# Designing a minibinder against a MoaD/ThiS family protein

Target, a MoaD/ThiS family protein from a Chloroflexota bacterium: MDISIQLDEPAWRMVGQKKISVRLDAESATLADVISELTKRFAALDAELRGHTGDFIPYSLFLNDEQVRWSEIARAPVHDGDRVRVILPIAGG

Starting binder, 85 residues: SSIFEDFAFALYKAVKESAKNGNPDVDKILEDFKNRNPELFKEYVRYVREVSGIENEEEIIEKIKEQMRQYIDVYLEDKEEEEEQ

In silico complex, binder last:
Amino acid sequence: MDISIQLDEPAWRMVGQKKISVRLDAESATLADVISELTKRFAALDAELRGHTGDFIPYSLFLNDEQVRWSEIARAPVHDGDRVRVILPIAGG
Amino acid sequence: SSIFEDFAFALYKAVKESAKNGNPDVDKILEDFKNRNPELFKEYVRYVREVSGIENEEEIIEKIKEQMRQYIDVYLEDKEEEEEQ
Repeated sequence: MDISIQLDEPAWRMVGQKKISVRLDAESATLADVISELTKRFAALDAELRGHTGDFIPYSLFLNDEQVRWSEIARAPVHDGDRVRVILPIAGG
Repeated sequence: SSIFEDFAFALYKAVKESAKNGNPDVDKILEDFKNRNPELFKEYVRYVREVSGIENEEEIIEKIKEQMRQYIDVYLEDKEEEEEQ
């Protein structure tokens, strides 16, 4: 299955791309599988997200038009053609 | 769950509902949100002050309005994709 990732500022500048396609070879997958594949591909994004605990990640995570809690990504199913968006709404001053 | 996620979830719900009705107005949405969720709003302002170092509440409120505008864009962009299917 193929999942579309959209990164907003500042995340896309860390990666060099606003849109990324993630391919998963499983018949069923979760949002956690998508995030894991994304951070494996882009070490800068992995380092950014690892700087926060799962309880205090200041990034908003969206699966299509639905917001998903970081603590619940392992229970959020994804399907072929789904869109994931990662944004940082509160930037440090 | 974190205070950031609790606030962000409630805020996105408010923004999404307003955007469904057209012409979302962040000032009005936030005023209604503060009235319905006074303690959550107070906790989130404290959270933003602690993590950003911004002490001025009006400046913190402007950061929250920027967050709301980003959430409006998420909904509107997804709506455009849905209409093409």

The target site combined a strand surface (Ser60, Phe62, Arg83, Arg85, Ile87) with loops around residues 54–58, 64–71 and 89–91. The starting binder met it with helices 1, 3 and 4. All structures and binding effects described here were predicted by computation, and none was measured. Each round applied changes to the binder that was then the running best.

## 1. Phe4Ala and Asp78Tyr

Together, Phe4Ala and Asp78Tyr strengthened the modelled interaction. On helix 4, Asp78 had sat near the target's like-charged Asp65. Tyrosine probably relieved that repulsion, and it added packing against target Arg83. On helix 1, Ala4 kept target Pro58 but gave up Tyr59 and Pro89. Both changes were carried forward, their separate effects unknown.

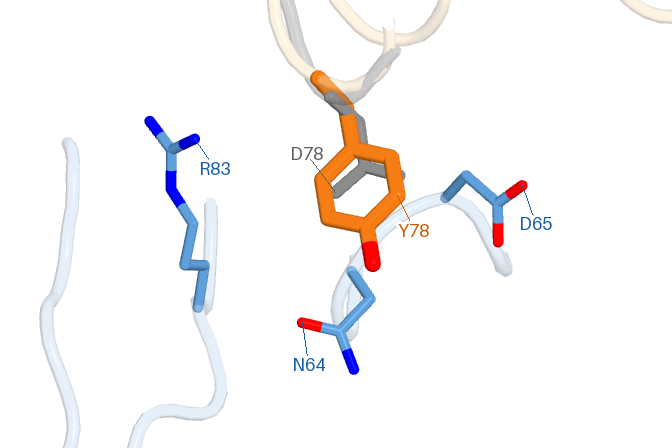
Asp78Tyr beside target Asn64, Asp65 and Arg83, with the old side chain gray, the new one orange and target residues blue. These views use one predicted model apiece and draw its polar contacts as dashes; the text counts only contacts that most of the models share.

## 2. Tyr71Phe and Tyr75Leu

Tyr71Phe and Tyr75Leu, both on helix 4, were predicted to destabilize the complex. Without its hydroxyl, residue 71 still packed on target Phe62 but no longer hydrogen-bonded to Ser60, a plausible cost. Either residue at 75 only grazed target Asp65, although binder Lys79 lost its salt bridge to that aspartate.

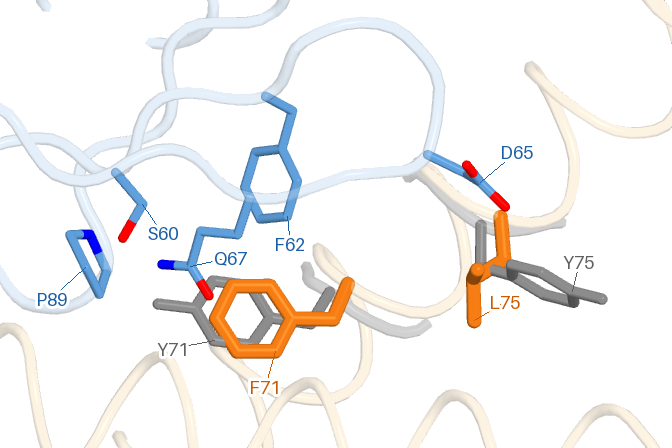
Tyr71Phe and Tyr75Leu with target Ser60, Phe62 and Asp65.

## 3. Glu5Ala and Asp6Tyr

The helix 1 changes Glu5Ala and Asp6Tyr were predicted to be neutral and were not kept. Ala5 traded target Arg69 and Trp70 for Asp55, Tyr6 lost the salt bridge to Arg69, and the binder shifted. These polar contacts therefore seemed dispensable, or the new pose compensated.

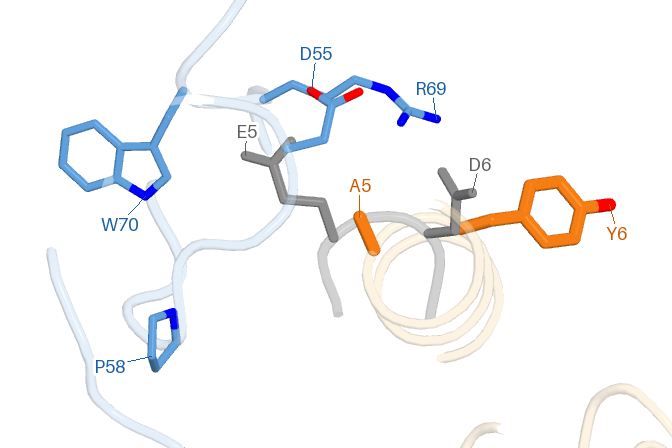
Glu5Ala and Asp6Tyr near target Asp55, Arg69 and Trp70.

## 4. Tyr47Gln and Tyr78Leu

With Tyr47Gln and Tyr78Leu, the modelled interaction got weaker. On helix 3, Tyr47 had hydrogen-bonded to the backbone of target Asp55 and Phe56, whereas glutamine only rested against Ile57. Leu78 kept the tyrosine's partners, making position 47 the likelier cause.

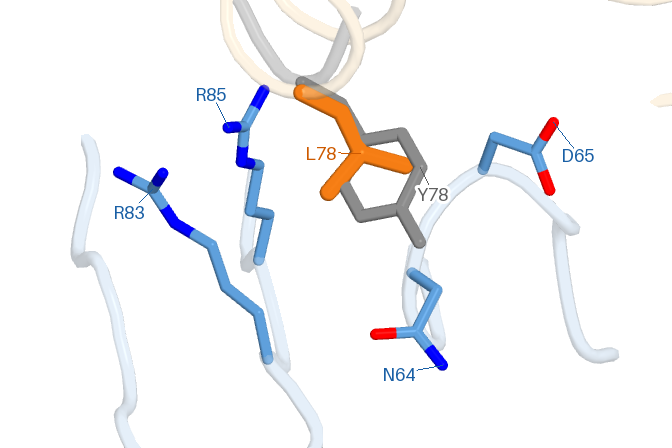
Tyr78Leu with target Asn64, Asp65 and Arg83.

## 5. Phe9Ile and Gln70Ile

Phe9Ile and Gln70Ile came out ahead in the prediction and joined the running best. On helix 4, Ile70 extended the glutamine's contact with target Ile87 to Pro89 and Ile90, a nonpolar patch that plausibly suited a hydrocarbon side chain. On helix 1, Ile9 held target Gln67 and Arg69 but released Val68. Binder Val48, Val51 and Ser52 also settled against target Phe56, while binder Tyr44, Val48 and Lys63 left Ile90.

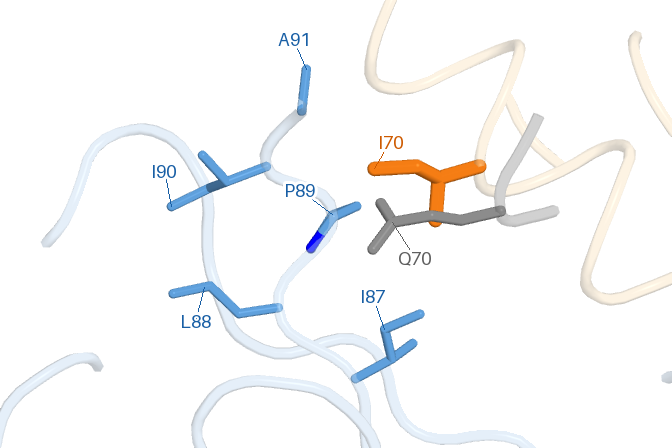
Gln70Ile with target Ile87, Pro89 and Ile90.

## 6. Tyr71Lys and Val74Ile

Tyr71Lys with Val74Ile was predicted to be strongly deleterious. Lys71 retained target Phe62 and a hydrogen bond to target Gln67, but lost Ser60 and Pro89, and the binder moved. Ile74 added target Ile87 to its partners. A flexible, charged chain probably substituted poorly for the flat ring.

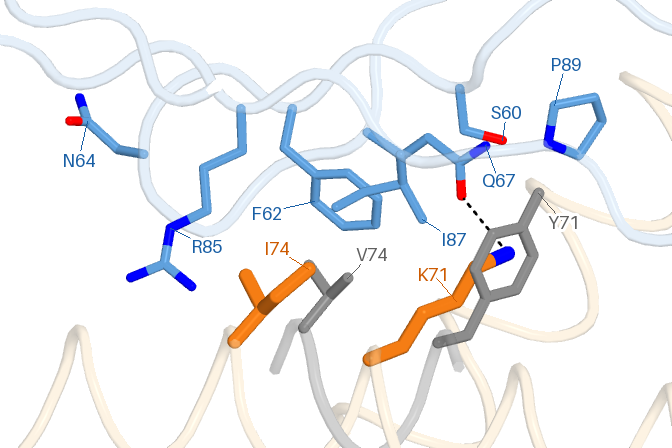
Tyr71Lys and Val74Ile with target Ser60, Phe62, Gln67 and Ile87.

## 7. Glu5Tyr and Glu82Gln

Glu5Tyr and Glu82Gln left the modelled interaction essentially unchanged and were dropped. Tyr5 packed against target Pro58 and Trp70, perhaps offsetting the lost Arg69 contact and hydrogen bond to the Trp70 backbone. Near the binder's C-terminus, Glu82 had only brushed target Arg83, and glutamine found no lasting partner.

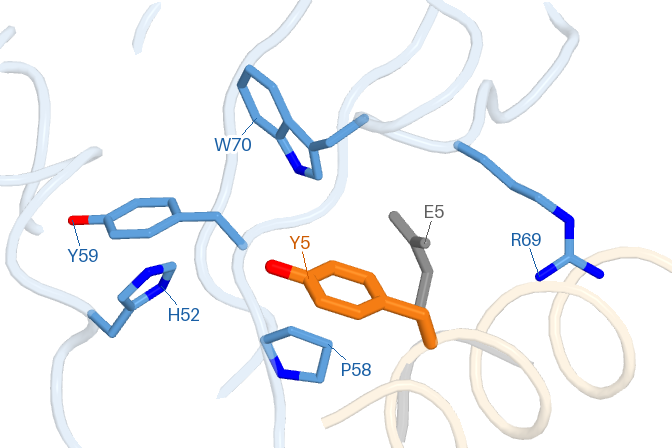
Glu5Tyr with target Pro58, Arg69 and Trp70.

## 8. Val48Trp and Tyr71Leu

The design carrying Val48Trp and Tyr71Leu fell behind in the prediction. Despite its bulk, Trp48 left target Phe56 and scarcely reached Ile90. Leu71 could not make the tyrosine's hydrogen bonds and only skimmed target Phe62 and Pro89. Either loss could have been responsible.

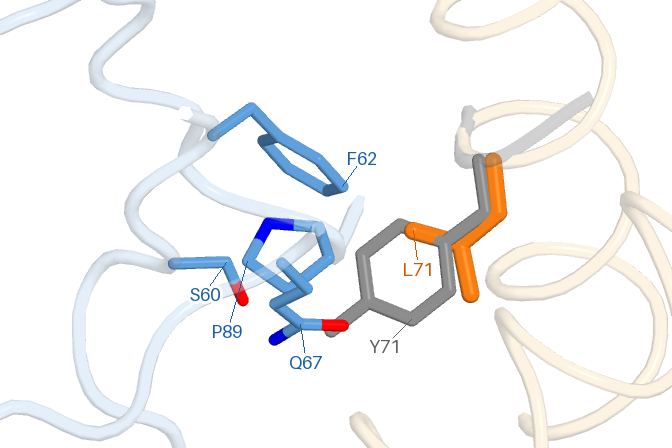
Tyr71Leu with target Ser60, Phe62, Gln67 and Pro89.

## 9. Tyr71His and Tyr78Leu

Tyr71His and Tyr78Leu were predicted to destabilize the complex severely. The binder could not be placed reliably, so new contacts could not explain the result. Histidine's shorter reach may have failed to span target Ser60, Phe62 and Pro89, but Leu78 had also featured in round 4's decline.

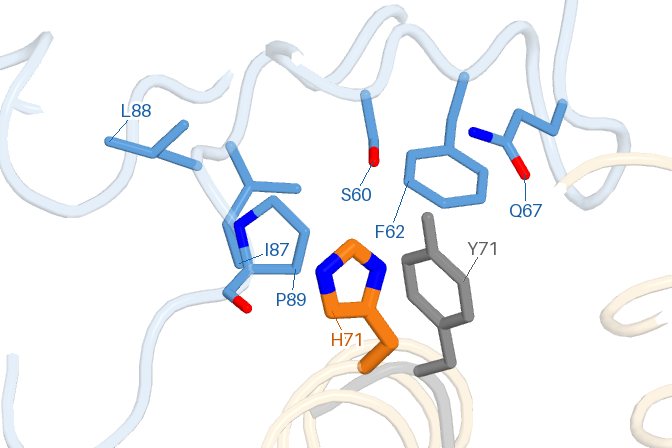
Tyr71His laid onto the running best's pose, near target Ser60, Phe62 and Pro89.

## 10. Ile9Val and Tyr71Met

The modelled interaction weakened with Ile9Val and Tyr71Met. Val9 preserved isoleucine's partners, whereas Met71 kept only target Phe62. The binder shifted, and its residues 48, 51 and 52 came off target Phe56. Hydrophobicity alone appeared insufficient at position 71.

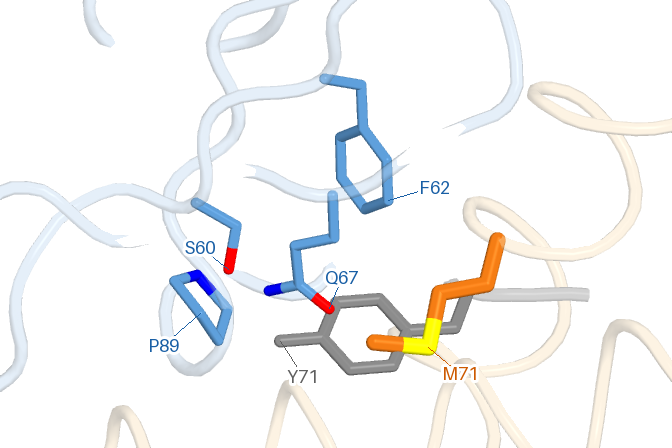
Tyr71Met with target Ser60, Phe62 and Pro89.

## 11. Ile9Arg and Gln67Tyr

Ile9Arg and Gln67Tyr came out far behind in the prediction, with no dependable binding arrangement. Binder Ile9 had lain against target Arg69, so arginine may have introduced repulsion. On helix 4, binder Gln67 had packed on target Pro89, where a ring might have been too bulky. Both explanations remained conjectural.

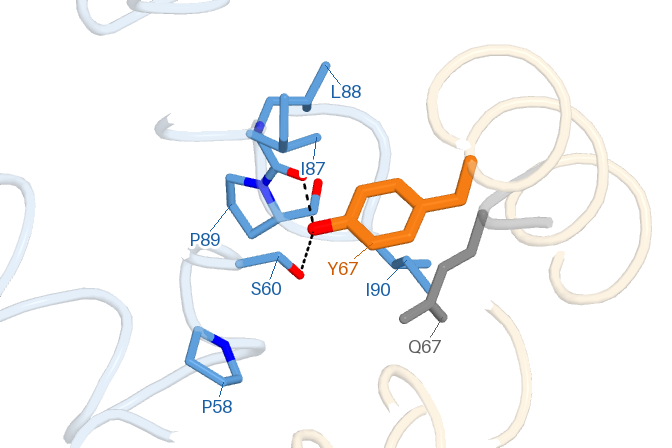
Gln67Tyr on the binder, near target Pro58, Pro89 and Ile90.

## 12. Tyr47His and Glu81Leu

The pair Tyr47His and Glu81Leu was predicted to be deleterious. His47 hydrogen-bonded to the backbone of target Asp55 instead of Gly54 and lost Phe56, as did binder Val48 and Ser52. On helix 4, Leu81 touched target Arg83 but could not form glutamate's salt bridge. Either change may have contributed.

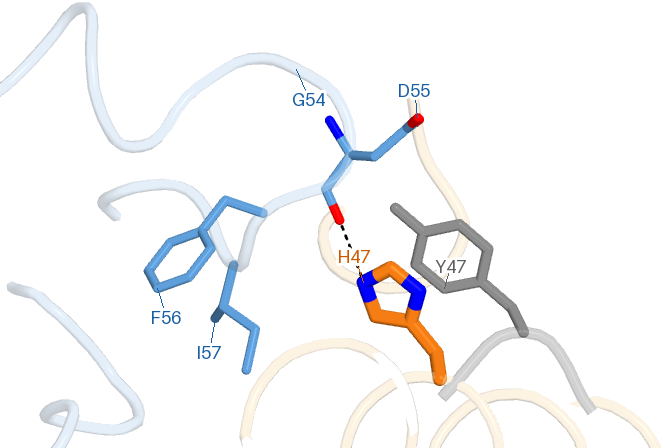
Tyr47His with target Gly54, Asp55 and Phe56.

## 13. Val51Ile and Glu66Gly

Val51Ile and Glu66Gly were predicted to stabilize the complex, and both were retained. On helix 3, the slightly larger Ile51 kept target Phe56 and also reached Asp55, plausibly fitting that loop more closely. On helix 4, Gly66 lost most of glutamate's contact with target Ala91, while binder Val74 gained target Ile87. The contacts suggested no direct benefit from glycine.

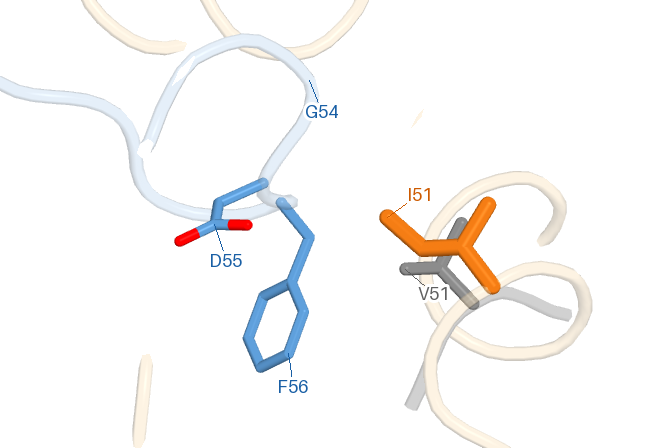
Val51Ile with target Gly54, Asp55 and Phe56.

## 14. Glu5Trp and Tyr47Gln

Glu5Trp combined with Tyr47Gln gave a weaker modelled interaction. Trp5 packed against target Pro58, Arg69 and Trp70 but lost the backbone hydrogen bond. Gln47 made no persistent contact, forfeiting target Gly54 and Phe56. Since position 5 had tolerated tyrosine, position 47 was the stronger suspect.

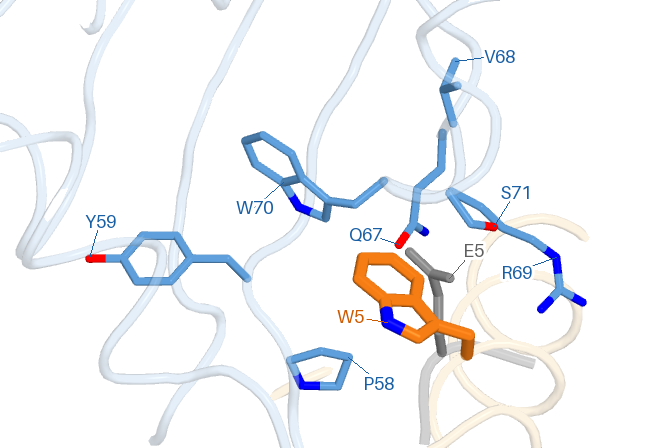
Glu5Trp with target Pro58, Arg69 and Trp70.

## 15. Tyr12Ala and Lys63Pro

Tyr12Ala and Lys63Pro made the modelled interaction much weaker. On helix 1, Ala12 kept target Phe62 but lost packing on Asp65 and Gln67, along with the hydrogen bond to the Asp65 backbone. Pro63 left target Phe56 and, lacking a backbone NH, may have disturbed helix 4. The binder also shifted.

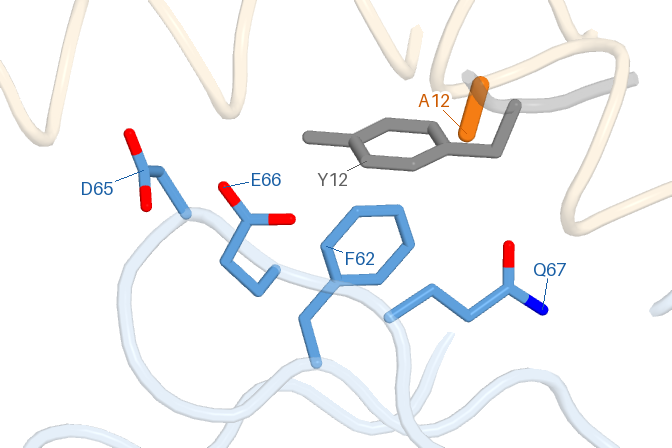
Tyr12Ala with target Phe62, Asp65 and Gln67.

## 16. Ala4Tyr and Gln67Asp

Ala4Tyr and Gln67Asp were predicted to be highly deleterious. Binder Asp67 gained hydrogen bonds to the backbone of target Ile90 and Ala91, and Tyr4 exchanged target Phe56 for Ile57. Binder Tyr44, Tyr47 and Val48 also lost contacts with Phe56, which probably outweighed the new bonds.

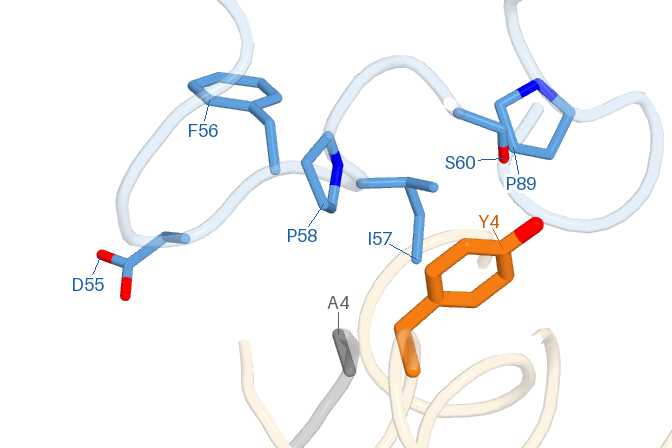
Ala4Tyr with target Phe56, Ile57 and Pro58.

## 17. Glu5Pro and Tyr44Ala

Glu5Pro and Tyr44Ala greatly destabilized the predicted complex. Pro5 lost the hydrogen bond to target Trp70, hardly met Arg69 and may have strained helix 1. On helix 3, Ala44 lost both the packing and the backbone hydrogen bond to target Phe56. The binder moved, and its Val48 and Ser52 also left Phe56.

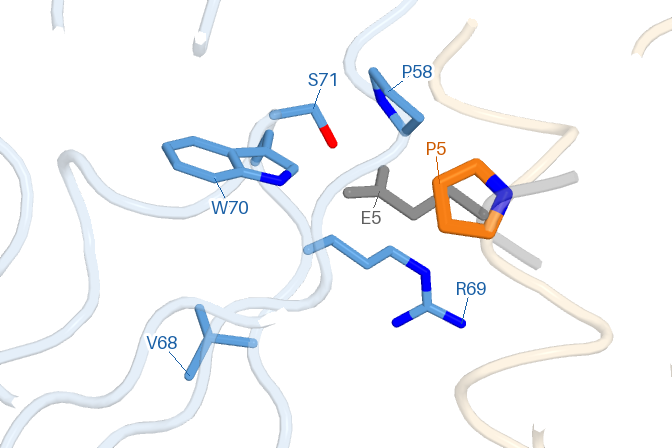
Glu5Pro with target Pro58, Arg69 and Trp70.

## The overall best design

The best design came from round 13 and carried Phe4Ala, Phe9Ile, Val51Ile, Glu66Gly, Gln70Ile and Asp78Tyr. Its interface was modelled with confidence, and it came out far ahead of the starting binder in the prediction.

Final binder: SSIAEDFAIALYKAVKESAKNGNPDVDKILEDFKNRNPELFKEYVRYVREISGIENEEEIIEKIKGQMRIYIDVYLEYKEEEEEQ

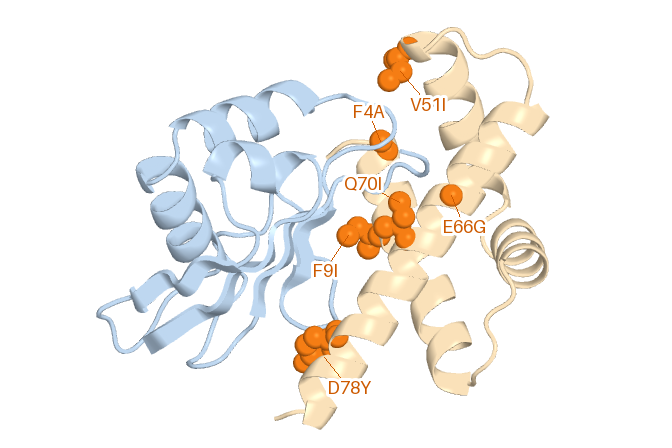
The final complex, with the target pale blue, the binder pale orange and side chains that differ from the start as orange spheres.

## What the target wants from a binder

Because changes came in pairs, individual preferences remained inferences. The predictions favored tyrosine at binder position 71, where a ring packed on target Phe62 and Pro89 while hydrogen-bonding to Ser60 and Gln67. Every design replacing it fell behind. They also favored tyrosines at binder positions 12, 44 and 47, which combined packing with hydrogen bonds to the target's loop backbone.

Around target Phe56, the favored binder offered Ala4, Val48, Ile51, Ser52 and Lys63. Elsewhere, the predictions favored isoleucine at binder positions 9 and 70, and tyrosine over aspartate at 78, beside target Asp65. Binder Lys16 and Glu77 complemented the target's Asp65/Glu66 and Arg85, respectively, but were never varied. Binder positions 5, 6 and 82 tolerated some substitution.

The predictions argued against helical prolines, like charges placed close together, replacing binder Gln67 with tyrosine or aspartate, and gaining new contacts at the expense of those around target Phe56.